# Refining a Nanobody Against the Ben and Cat Operon Transcriptional Regulator

The target is the Ben and cat operon transcriptional regulator from the bacterium Blautia, shown here as a chain that may be only one domain of the protein. Regulators with this name generally belong to the LysR family, which binds DNA through a helix-turn-helix domain.

Target sequence: MDLKQLQYFVACAQTGSFSDATKVLYSTQPSVSKVIKSLEDTLGMQLFERLPRGIRLTVQGQKVYHYACRITNEIDVLENMASRRLLTVKYKL

The binder is a nanobody, a single antibody domain that reaches its target mainly through three loops, CDR1, CDR2 and CDR3.

Starting template: QVQLVESGGGLVQPGRSLRLSCAASGYTISNKVLAWYRQAPGKQRELVASITSDGNPPYADSVKGRFTISRDNGKNTVYLQMNSLKPEDTAVYYCNVVVSGYWGQGTQVTVSS

A model of the two together, with the target as the first chain:
């Protein structure tokens, strides 16, 4: 399980389809589908159910989504904090 | 503390224009992907447009040619220019940092005669 898998999962949940997830991930639908399949295999659970007009989180998917959002948020905070520190050091040198 | 604040919504007649803004504070957006979503009453939220630091922004088919997403990194802000507004564009518009949990509270856009 890696961060890319969780990020792709969050994007699919937020957009409601693999097709729209490509637009926010700047990726392809085969790549998105493969990453989601790999995550489901790793967790041993189905995270999405297919609908005529996209996808929806399963009950298990909703639980995973809660933790996935927290993980991606904390990584995002760390990345933003590090970027601000580098800029501060650059200006002081 | 990260905040996203949408503004620029309102009540307008069909065919008119609005410009939405999403200002970020406590967070630098310059190398992030941001997106606009909208949700009409009784409907699922849908992606409207997204933007990176470079490249052509993708749009929902229903807004192509009418809406333009843009960004001003100096103001830490993302915009949605909405031209030729239709009643079908009536919704709450949200901005979001892609793959994060950072959402604004939304701004209402109402298009009616």
């Amino acid at each position: 399980m890696d961060l890319k898998q969780l990020q792709y999962f969050v994007a699919c949940a937020q957009t409601g389809s693999f097709s729209d997830a490509t637009k926010v991930l700047y990726s392809t639908q085969p790549s998105v589908s493969k990453v989601i399949k790999s995550l489901e295999d790793t967790l041993g659970m189905q995270l999405f159910e297919r609908l005529p007009r996209g996808i929806r989180l399963t009950v298990q998917g909703q639980k995973v989504y809660h933790y996935a959002c927290r993980i991606t948020n904390e990584i995002d905070v760390l990345e933003n904090m590090a970027s601000r520190r580098l800029l501060t050091v650059k200006y002081k040198l | 503390q990260v905040q996203l604040v949408e503004s620029g919504g309102g009540l307008v007649q069909p065919g008119r224009s609005l410009r939405l803004s999403c200002a970020a504070s406590g967070y630098t957006i310059s190398n992030k992907v941001l997106a606009w979503y909208r949700q009409a009453p009784g409907k699922q939220r849908e992606l409207v447009a997204s933007i990176t630091s470079d490249g052509n922004p993708p749009y929902a088919d229903s807004v192509k040619g009418r809406f333009t997403i843009s960004r001003d990194n100096g103001k830490n802000t993302v915009y949605l220019q909405m031209n030729s507004l239709k009643p079908e564009d009536t919704a709450v518009y949200y901005c979001n940092v892609v793959v994060s949990g950072y959402w604004g509270q939304g701004t209402q856009v109402t298009v009616s005669s």

Residues are numbered sequentially along each chain as shown, not by an antibody numbering scheme. Every structure and every outcome below is computed by a prediction model; none has been tested in the laboratory.

The site on the target is mostly helical. It includes Gln7, Val10, Ala11 and Gln14 on one stretch, Lys23, Val24 and Leu25 on another, and Cys69 through Arg84 along a third. Target Tyr26 sits in a loop and offers an exposed aromatic ring. The surface is mixed: acidic at Asp76 and Glu79, basic at Lys23 and Arg84, and greasy at Val24 and Val77.

In the starting model, CDR1 faces the acidic patch: binder Tyr27 hydrogen-bonds to target Asp76, and binder Lys32 forms salt bridges with Asp76 and Glu79. CDR2 gathers around target Tyr26, while CDR3 runs along Gln7, Gln14, Thr72 and Asn73. Each mutant below is compared with the template, the best design so far.

## 1. N96S + S100G

This mutant changes two CDR3 residues, and it is far inferior to the template by the score. In the template, binder Asn96 only grazes target Gln14, while the backbone of Ser100 hydrogen-bonds to that same glutamine. The model cannot place the mutant reliably, so there are no new contacts to compare. Glycine makes a loop more flexible, which may contribute, but the trial does not separate the two edits. The template is unchanged.

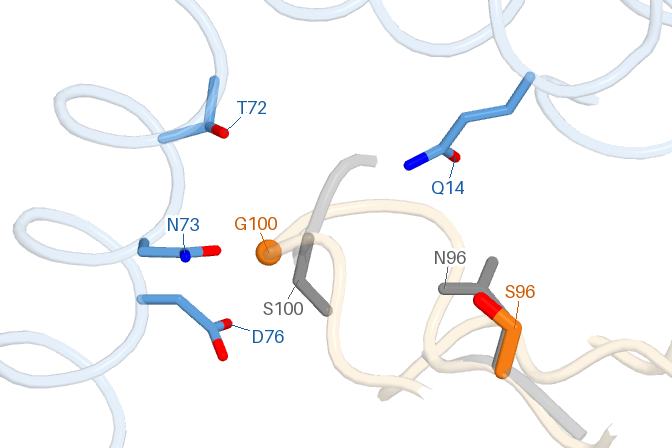
N96S + S100G laid onto the template's pose, with the old side chains in gray, the new ones in orange, and target residues Gln14, Thr72, Asn73 and Asp76 in blue. Dashes in these pictures mark polar contacts in a single prediction; the description keeps to bonds found in a majority of the models.

## 2. T52N

This single edit in CDR2 is predicted to improve binding. Binder Thr52 rests against target Tyr26. Asn52 keeps that contact, and its backbone now also hydrogen-bonds to Tyr26. Elsewhere, framework residue Arg45 loses its hydrogen bond to the backbone of target Gln14. The added bond beside Tyr26 may outweigh that loss. T52N is carried forward into the template.

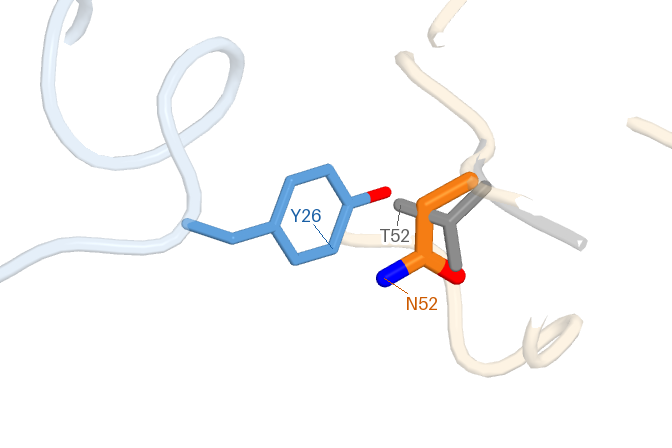
T52N beside target Tyr26.

## 3. N52Y

The same position now receives a large aromatic residue, and the edit is computed to be strongly unfavorable. Asn52 had been contacting target Tyr26 through both its side chain and its backbone. With Tyr52 the model finds no dependable placement for the nanobody, so the loss cannot be traced to a particular contact. Tyrosine is much bulkier than asparagine, and the likely inference is that it does not fit here. Asn52 stays in the template.

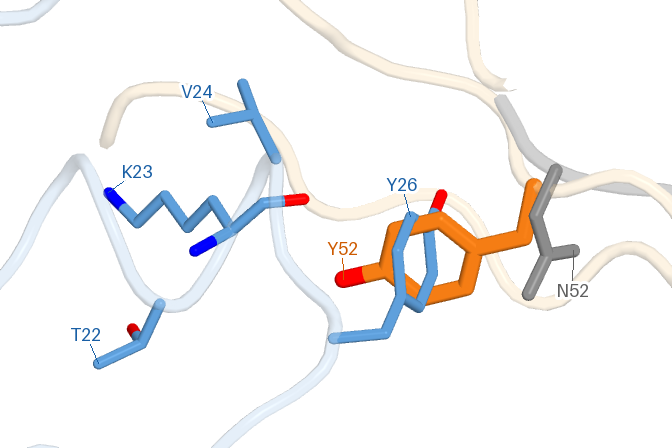
N52Y laid onto the template's pose, near target residues Thr22, Lys23, Val24 and Tyr26.

## 4. V98W

This CDR3 edit is inferior by the score. Binder Val98 sits against target Val24. Trp98 keeps that neighbor and reaches Gln7 and Leu25 as well, so it touches more of the target yet fares worse. The listed contacts do not explain the result; they show only that a wider footprint is no guarantee of a better prediction. Val98 stays.

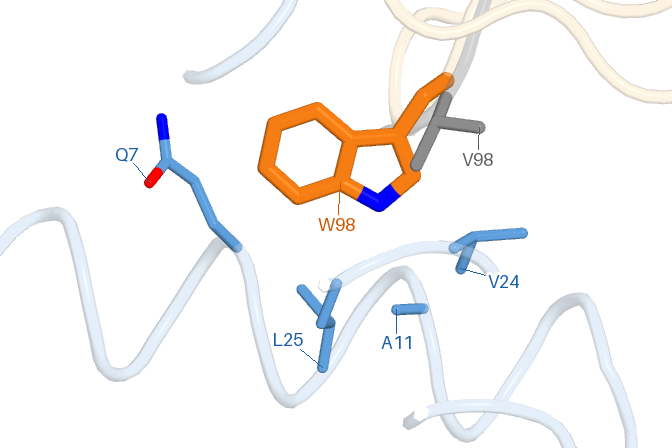
V98W among target residues Gln7, Ala11, Val24 and Leu25.

## 5. N56V + P57T

This pair in CDR2 is superior by the score. Binder Asn56 and Pro57 both lie at the fringe of target Tyr26. Val56 moves into full contact with that tyrosine and adds a backbone hydrogen bond to it, while Thr57 makes no steady contact. In CDR3, Ser100 gives up its backbone bond to target Gln14 and settles against Asp76; Ser50 loses a backbone bond to Tyr26. The closer approach of residue 56 may help, but the edits arrive together and neither can claim the gain. Both enter the template.

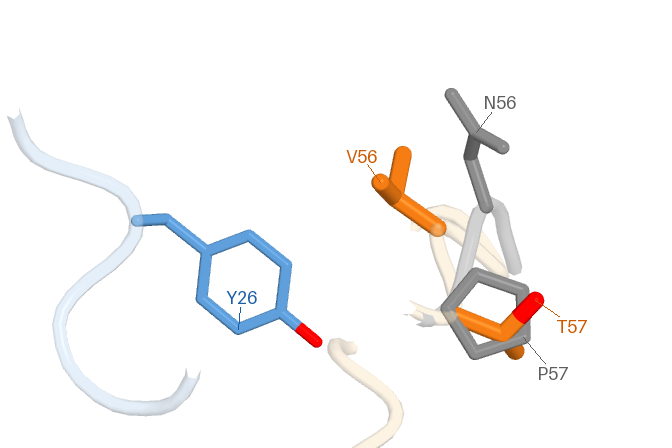
N56V + P57T near target Tyr26.

## 6. N52S + V56S

Two CDR2 residues become serine, and the mutant is predicted to impair binding severely. Oddly, both serines keep the contacts of the residues they replace: each still touches target Tyr26 and bonds to it through its backbone. The losses lie nearby, where Ser50 leaves target Val24, Ile51 drops a backbone bond to Tyr26, and Ser100 leaves Asp76, though it regains its backbone bond to Gln14. Serine is smaller than either original residue, so the loop may be less well supported. Which edit matters more is unknown, and the template keeps Asn52 and Val56.

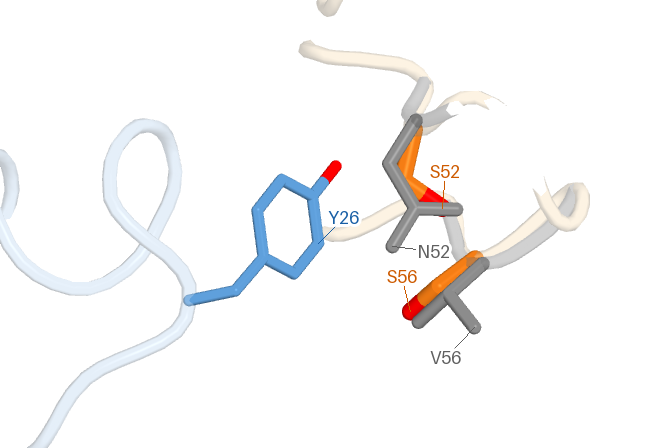
N52S + V56S around target Tyr26.

## 7. V99S + S100T

These neighboring CDR3 edits are together computed to be favorable. Binder Val99 touches target Gln7 and Ala11. Ser99 gives up Ala11 but keeps Gln7, and its side chain now hydrogen-bonds to the backbone of Gln7; the backbone bond from residue 99 to Thr72 survives. Thr100 stays against Asp76 and restores the backbone bond to Gln14. Nearby, Tyr102 gains a side-chain bond to the backbone of Asn73 and a contact with Val77. A polar side chain at 99 plausibly suits the exposed backbone there, although the pair is not separated. Both edits join the template.

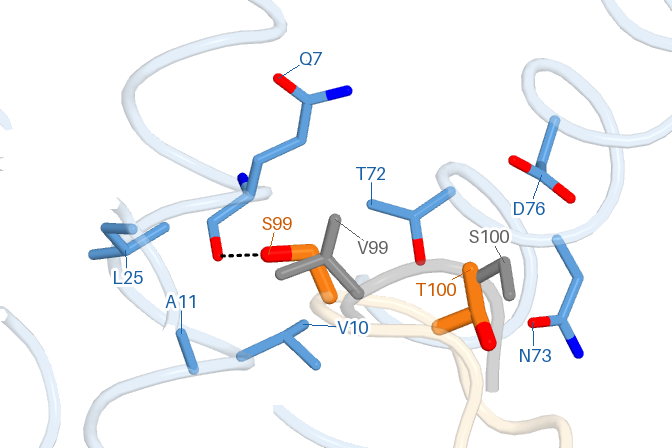
V99S + S100T with target residues Gln7, Val10, Ala11, Leu25, Thr72, Asn73 and Asp76.

## 8. S99D + G101N

This CDR3 pair is inferior by the score. Asp99 still touches target Gln7 and keeps its backbone bond to Thr72, but the side-chain bond to the backbone of Gln7 disappears. Asn101 retains the backbone bond to target Asn73 that Gly101 had made. Next door, Tyr102 loses its hold on Asn73 and Val77. Asp99 brings a negative charge with no basic partner among its contacts, a possible cost, but Asn101 could equally be involved. The template keeps Ser99 and Gly101.

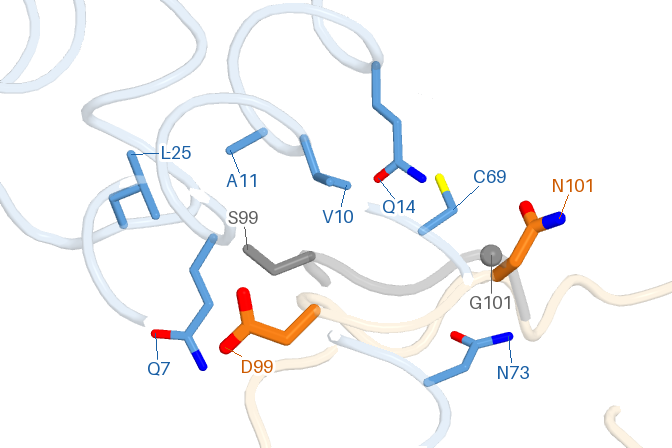
S99D + G101N with target residues Gln7, Val10, Ala11, Gln14, Leu25, Cys69 and Asn73.

## 9. N31G + P58A

One edit falls in CDR1 and the other in CDR2, and the mutant is computed to be neutral, about level with the template. Binder Asn31 barely meets target Ser83, and Gly31 does not meet it steadily at all. Ala58 stays against Lys23 and Tyr26, just as Pro58 did. Around Tyr26, Ser50 gains contact and a backbone bond while Asn52 loses its own backbone bond. This exchange fits a neutral result. Neither edit is carried forward.

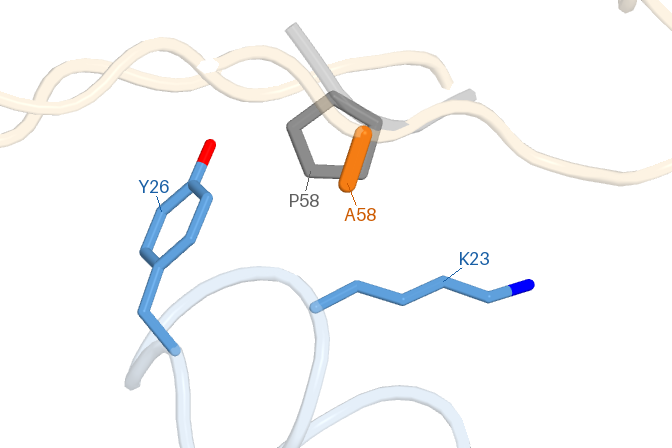
P58A, from the N31G + P58A mutant, near target Lys23 and Tyr26.

## 10. T28V

This CDR1 edit leaves the score essentially where it was. The backbone of binder Thr28 hydrogen-bonds to target Asn80, and Val28 preserves that bond while also touching Arg84. Because the backbone makes the bond, exchanging the side chain need not disturb it. The added contact brings no clear predicted benefit, and Thr28 remains.

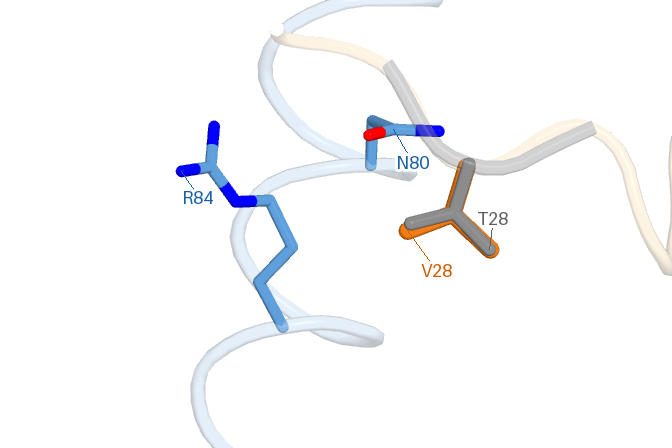
T28V with target residues Asn80 and Arg84.

## 11. V56D + P58A

With both edits in CDR2, this mutant is again on a par with the template by the score. Asp56 contacts target Tyr26 and bonds to it through its backbone, as Val56 does. Ala58 holds on to Lys23 but leaves Tyr26. Ser50 gains contact and a backbone bond at Tyr26, Asn52 loses its backbone bond there, and Tyr102 moves off Val77. Gains and losses seem to offset each other. The template keeps Val56 and Pro58.

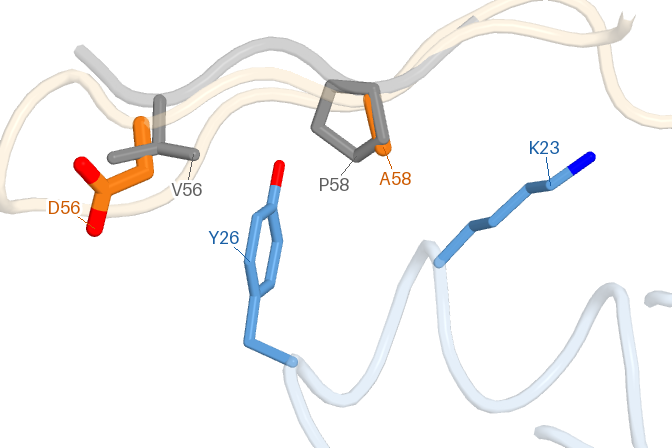
V56D + P58A near target Lys23 and Tyr26.

## 12. Y102K

Replacing this CDR3 tyrosine is predicted to make no real difference to binding. Binder Tyr102 hydrogen-bonds to the backbone of target Asn73 and rests on Asn73 and Val77. Lys102 gives all of this up and lies against Asp76 instead. Attraction between the positive lysine and the negative aspartate may compensate for what is lost. Tyr102 stays in the template.

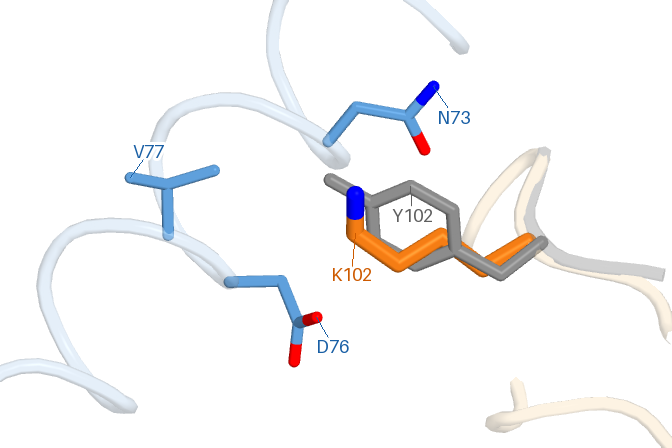
Y102K with target residues Asn73, Asp76 and Val77.

## 13. N52Y + Y102L

This mutant combines a CDR2 edit with one in CDR3, and it is far inferior by the score. The model again gives no trustworthy placement, so the fate of Asn52's contacts with target Tyr26, and of Tyr102's with Asn73 and Val77, cannot be read. N52Y had the same effect alone on an earlier template, which makes the bulk of Tyr52 a reasonable suspect; the part played by Leu102 remains open. Neither edit is kept.

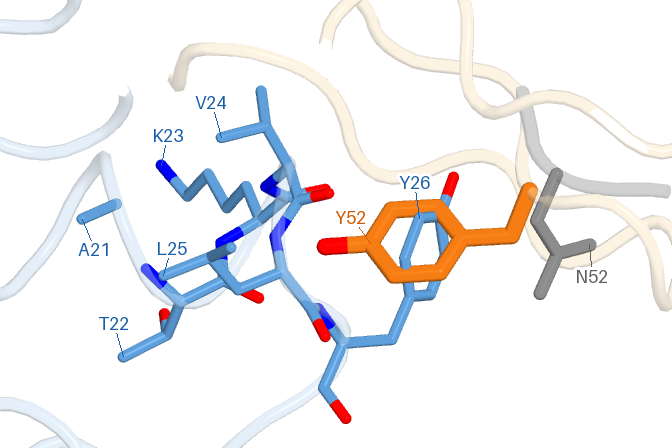
N52Y, from the N52Y + Y102L mutant, laid onto the template's pose near target residues Ala21, Thr22, Lys23, Val24, Leu25 and Tyr26.

## 14. S50Y

This CDR2 edit is computed to be highly unfavorable. Binder Ser50 bonds through its side chain to the backbone of target Lys23 and to Tyr26, and it touches Val24. Tyr50 keeps the bond to Lys23 and spreads over Lys23, Val24 and Tyr26, but loses the bond to Tyr26. Its neighbors suffer too: Leu47 leaves Lys23, Ile51 loses its backbone bond to Tyr26, and Val56 no longer rests on that ring. The larger side chain probably crowds them out. Ser50 remains.

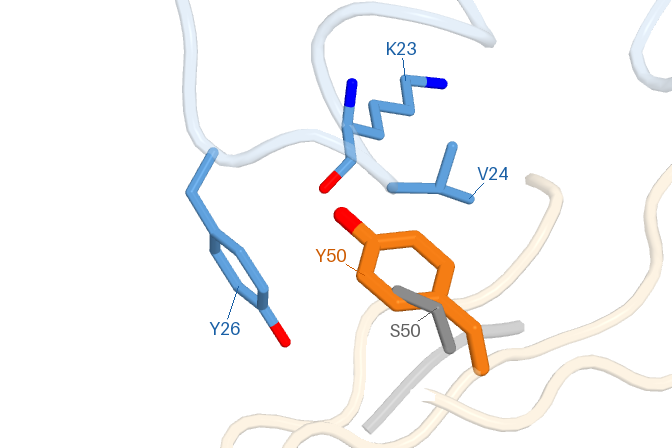
S50Y with target residues Lys23, Val24 and Tyr26.

## 15. N52E + T100Y

This pair spans CDR2 and CDR3, and it is predicted to impair binding severely. Asn52 had served target Tyr26, while Thr100 had touched Asp76 and bonded through its backbone to Gln14. No reliable placement emerges for the mutant, so its contacts offer no explanation. Glu52 introduces a charge and Tyr100 a good deal of bulk, and either could be at fault. The template is unchanged.

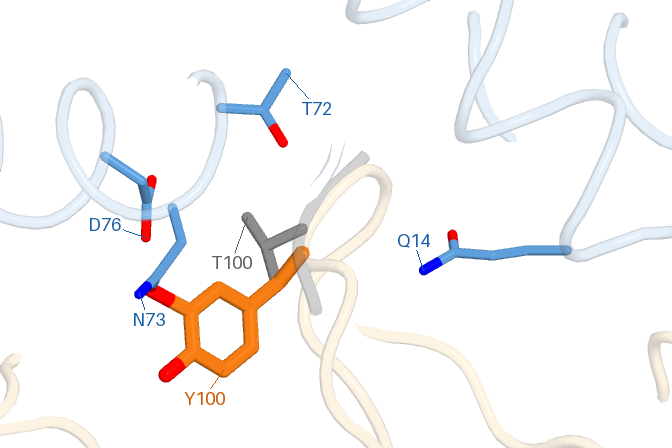
T100Y, from the N52E + T100Y mutant, with target residues Gln14, Thr72, Asn73 and Asp76.

## 16. N52L

Leucine at this CDR2 position is far inferior by the score. Leu52 touches target Val24 as well as Tyr26, but the backbone bond to Tyr26 is gone. Asp54 gains contact with Tyr26, whereas Val33 leaves it, and Ser50 loses both Val24 and its bond to Tyr26. A greasy side chain finds greasy company here, yet apparently at the expense of its neighbors. Asn52 is retained.

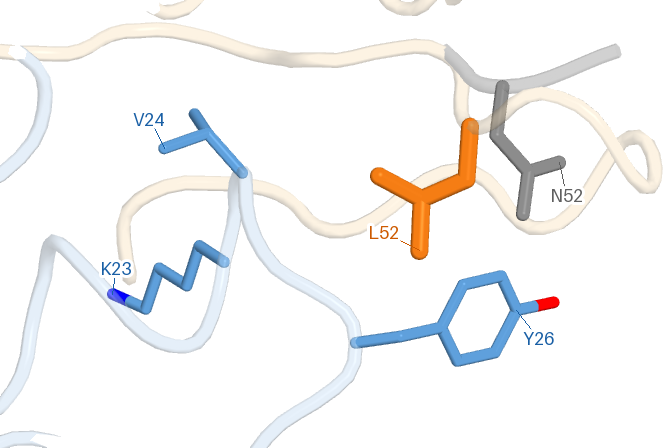
N52L with target residues Lys23, Val24 and Tyr26.

## 17. Y27G + G101R

This mutant, with one edit in CDR1 and one in CDR3, is predicted to impair binding. Binder Tyr27 hydrogen-bonds to target Asp76 and rests on Asp76 and Asn80; Gly27, having no side chain, only skims Asn80 and Arg84. Arg101 finds new partners in His66 and Cys69 and keeps the backbone bond to Asn73. Meanwhile Lys32 loses its salt bridge with Glu79, and Tyr102 leaves Val77. The loss of Tyr27's contacts is a plausible cause, though the pair is not separated. Neither edit is adopted.

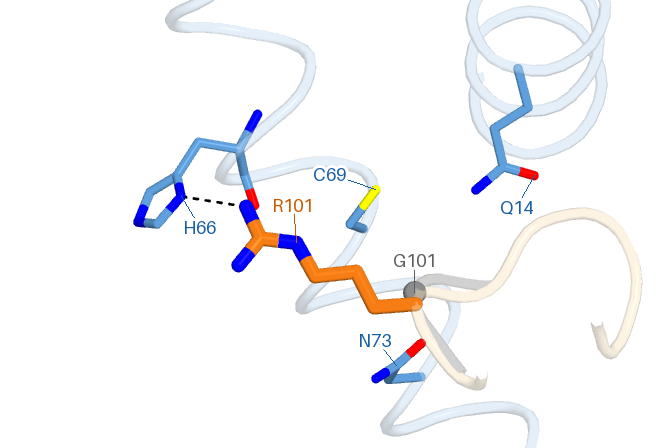
G101R, from the Y27G + G101R mutant, with target residues Gln14, His66, Cys69 and Asn73.

## The Final Design

The best design is the template established by V99S + S100T. It carries T52N, N56V, P57T, V99S and S100T, and it is far superior to the starting design by the score. Its modelled interface is confident, but whether it binds in reality is unknown.

Final sequence: QVQLVESGGGLVQPGRSLRLSCAASGYTISNKVLAWYRQAPGKQRELVASINSDGVTPYADSVKGRFTISRDNGKNTVYLQMNSLKPEDTAVYYCNVVSTGYWGQGTQVTVSS

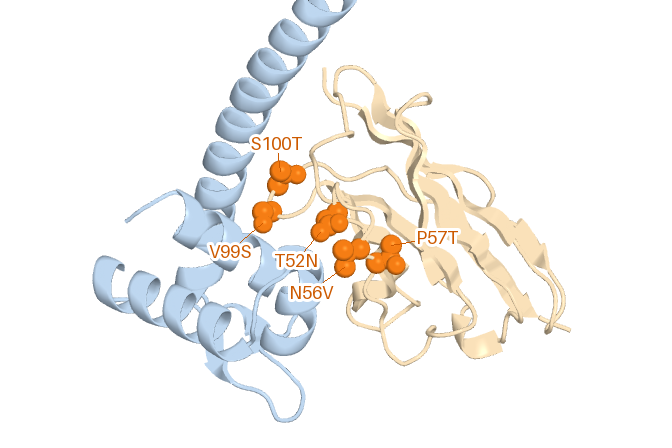
The whole final complex, with the target in pale blue, the binder in pale orange, and the side chains that differ from the start as orange spheres.

## What This Target Wants from a Binder

The predictions favor a CDR2 that surrounds target Tyr26 with compact residues. Position 52 is the most sensitive: asparagine is preferred to threonine, while tyrosine and leucine each fail alone. Serine and glutamate also fare badly there, but only in pairs. Position 50 wants a small side chain that can hydrogen-bond, as serine does with Lys23 and Tyr26; tyrosine is too costly. Position 56 is more forgiving, since valine serves well and aspartate, tested alongside P58A, holds level.

In CDR3, the predictions favor a small polar residue at 99, where serine reaches the backbone of Gln7, and threonine at 100, near Asp76. Both conclusions rest on paired edits. Valine is preferred to tryptophan at 98. Position 102 accepts either tyrosine or lysine, which use different neighbors on the target.

In CDR1, Tyr27 and Lys32 face the acidic patch of Asp76 and Glu79. Keeping an aromatic, hydrogen-bonding residue at 27 looks wise, though its removal was tried only together with G101R, and Lys32 was never varied. Position 28 tolerates change because its bond to Asn80 comes from the backbone.

Above all, the predictions warn against bulk in the middle of CDR2 and against judging an edit by how much it touches. Trp98, Tyr50 and Leu52 all reach additional target residues, and all score worse than the smaller side chains they replace.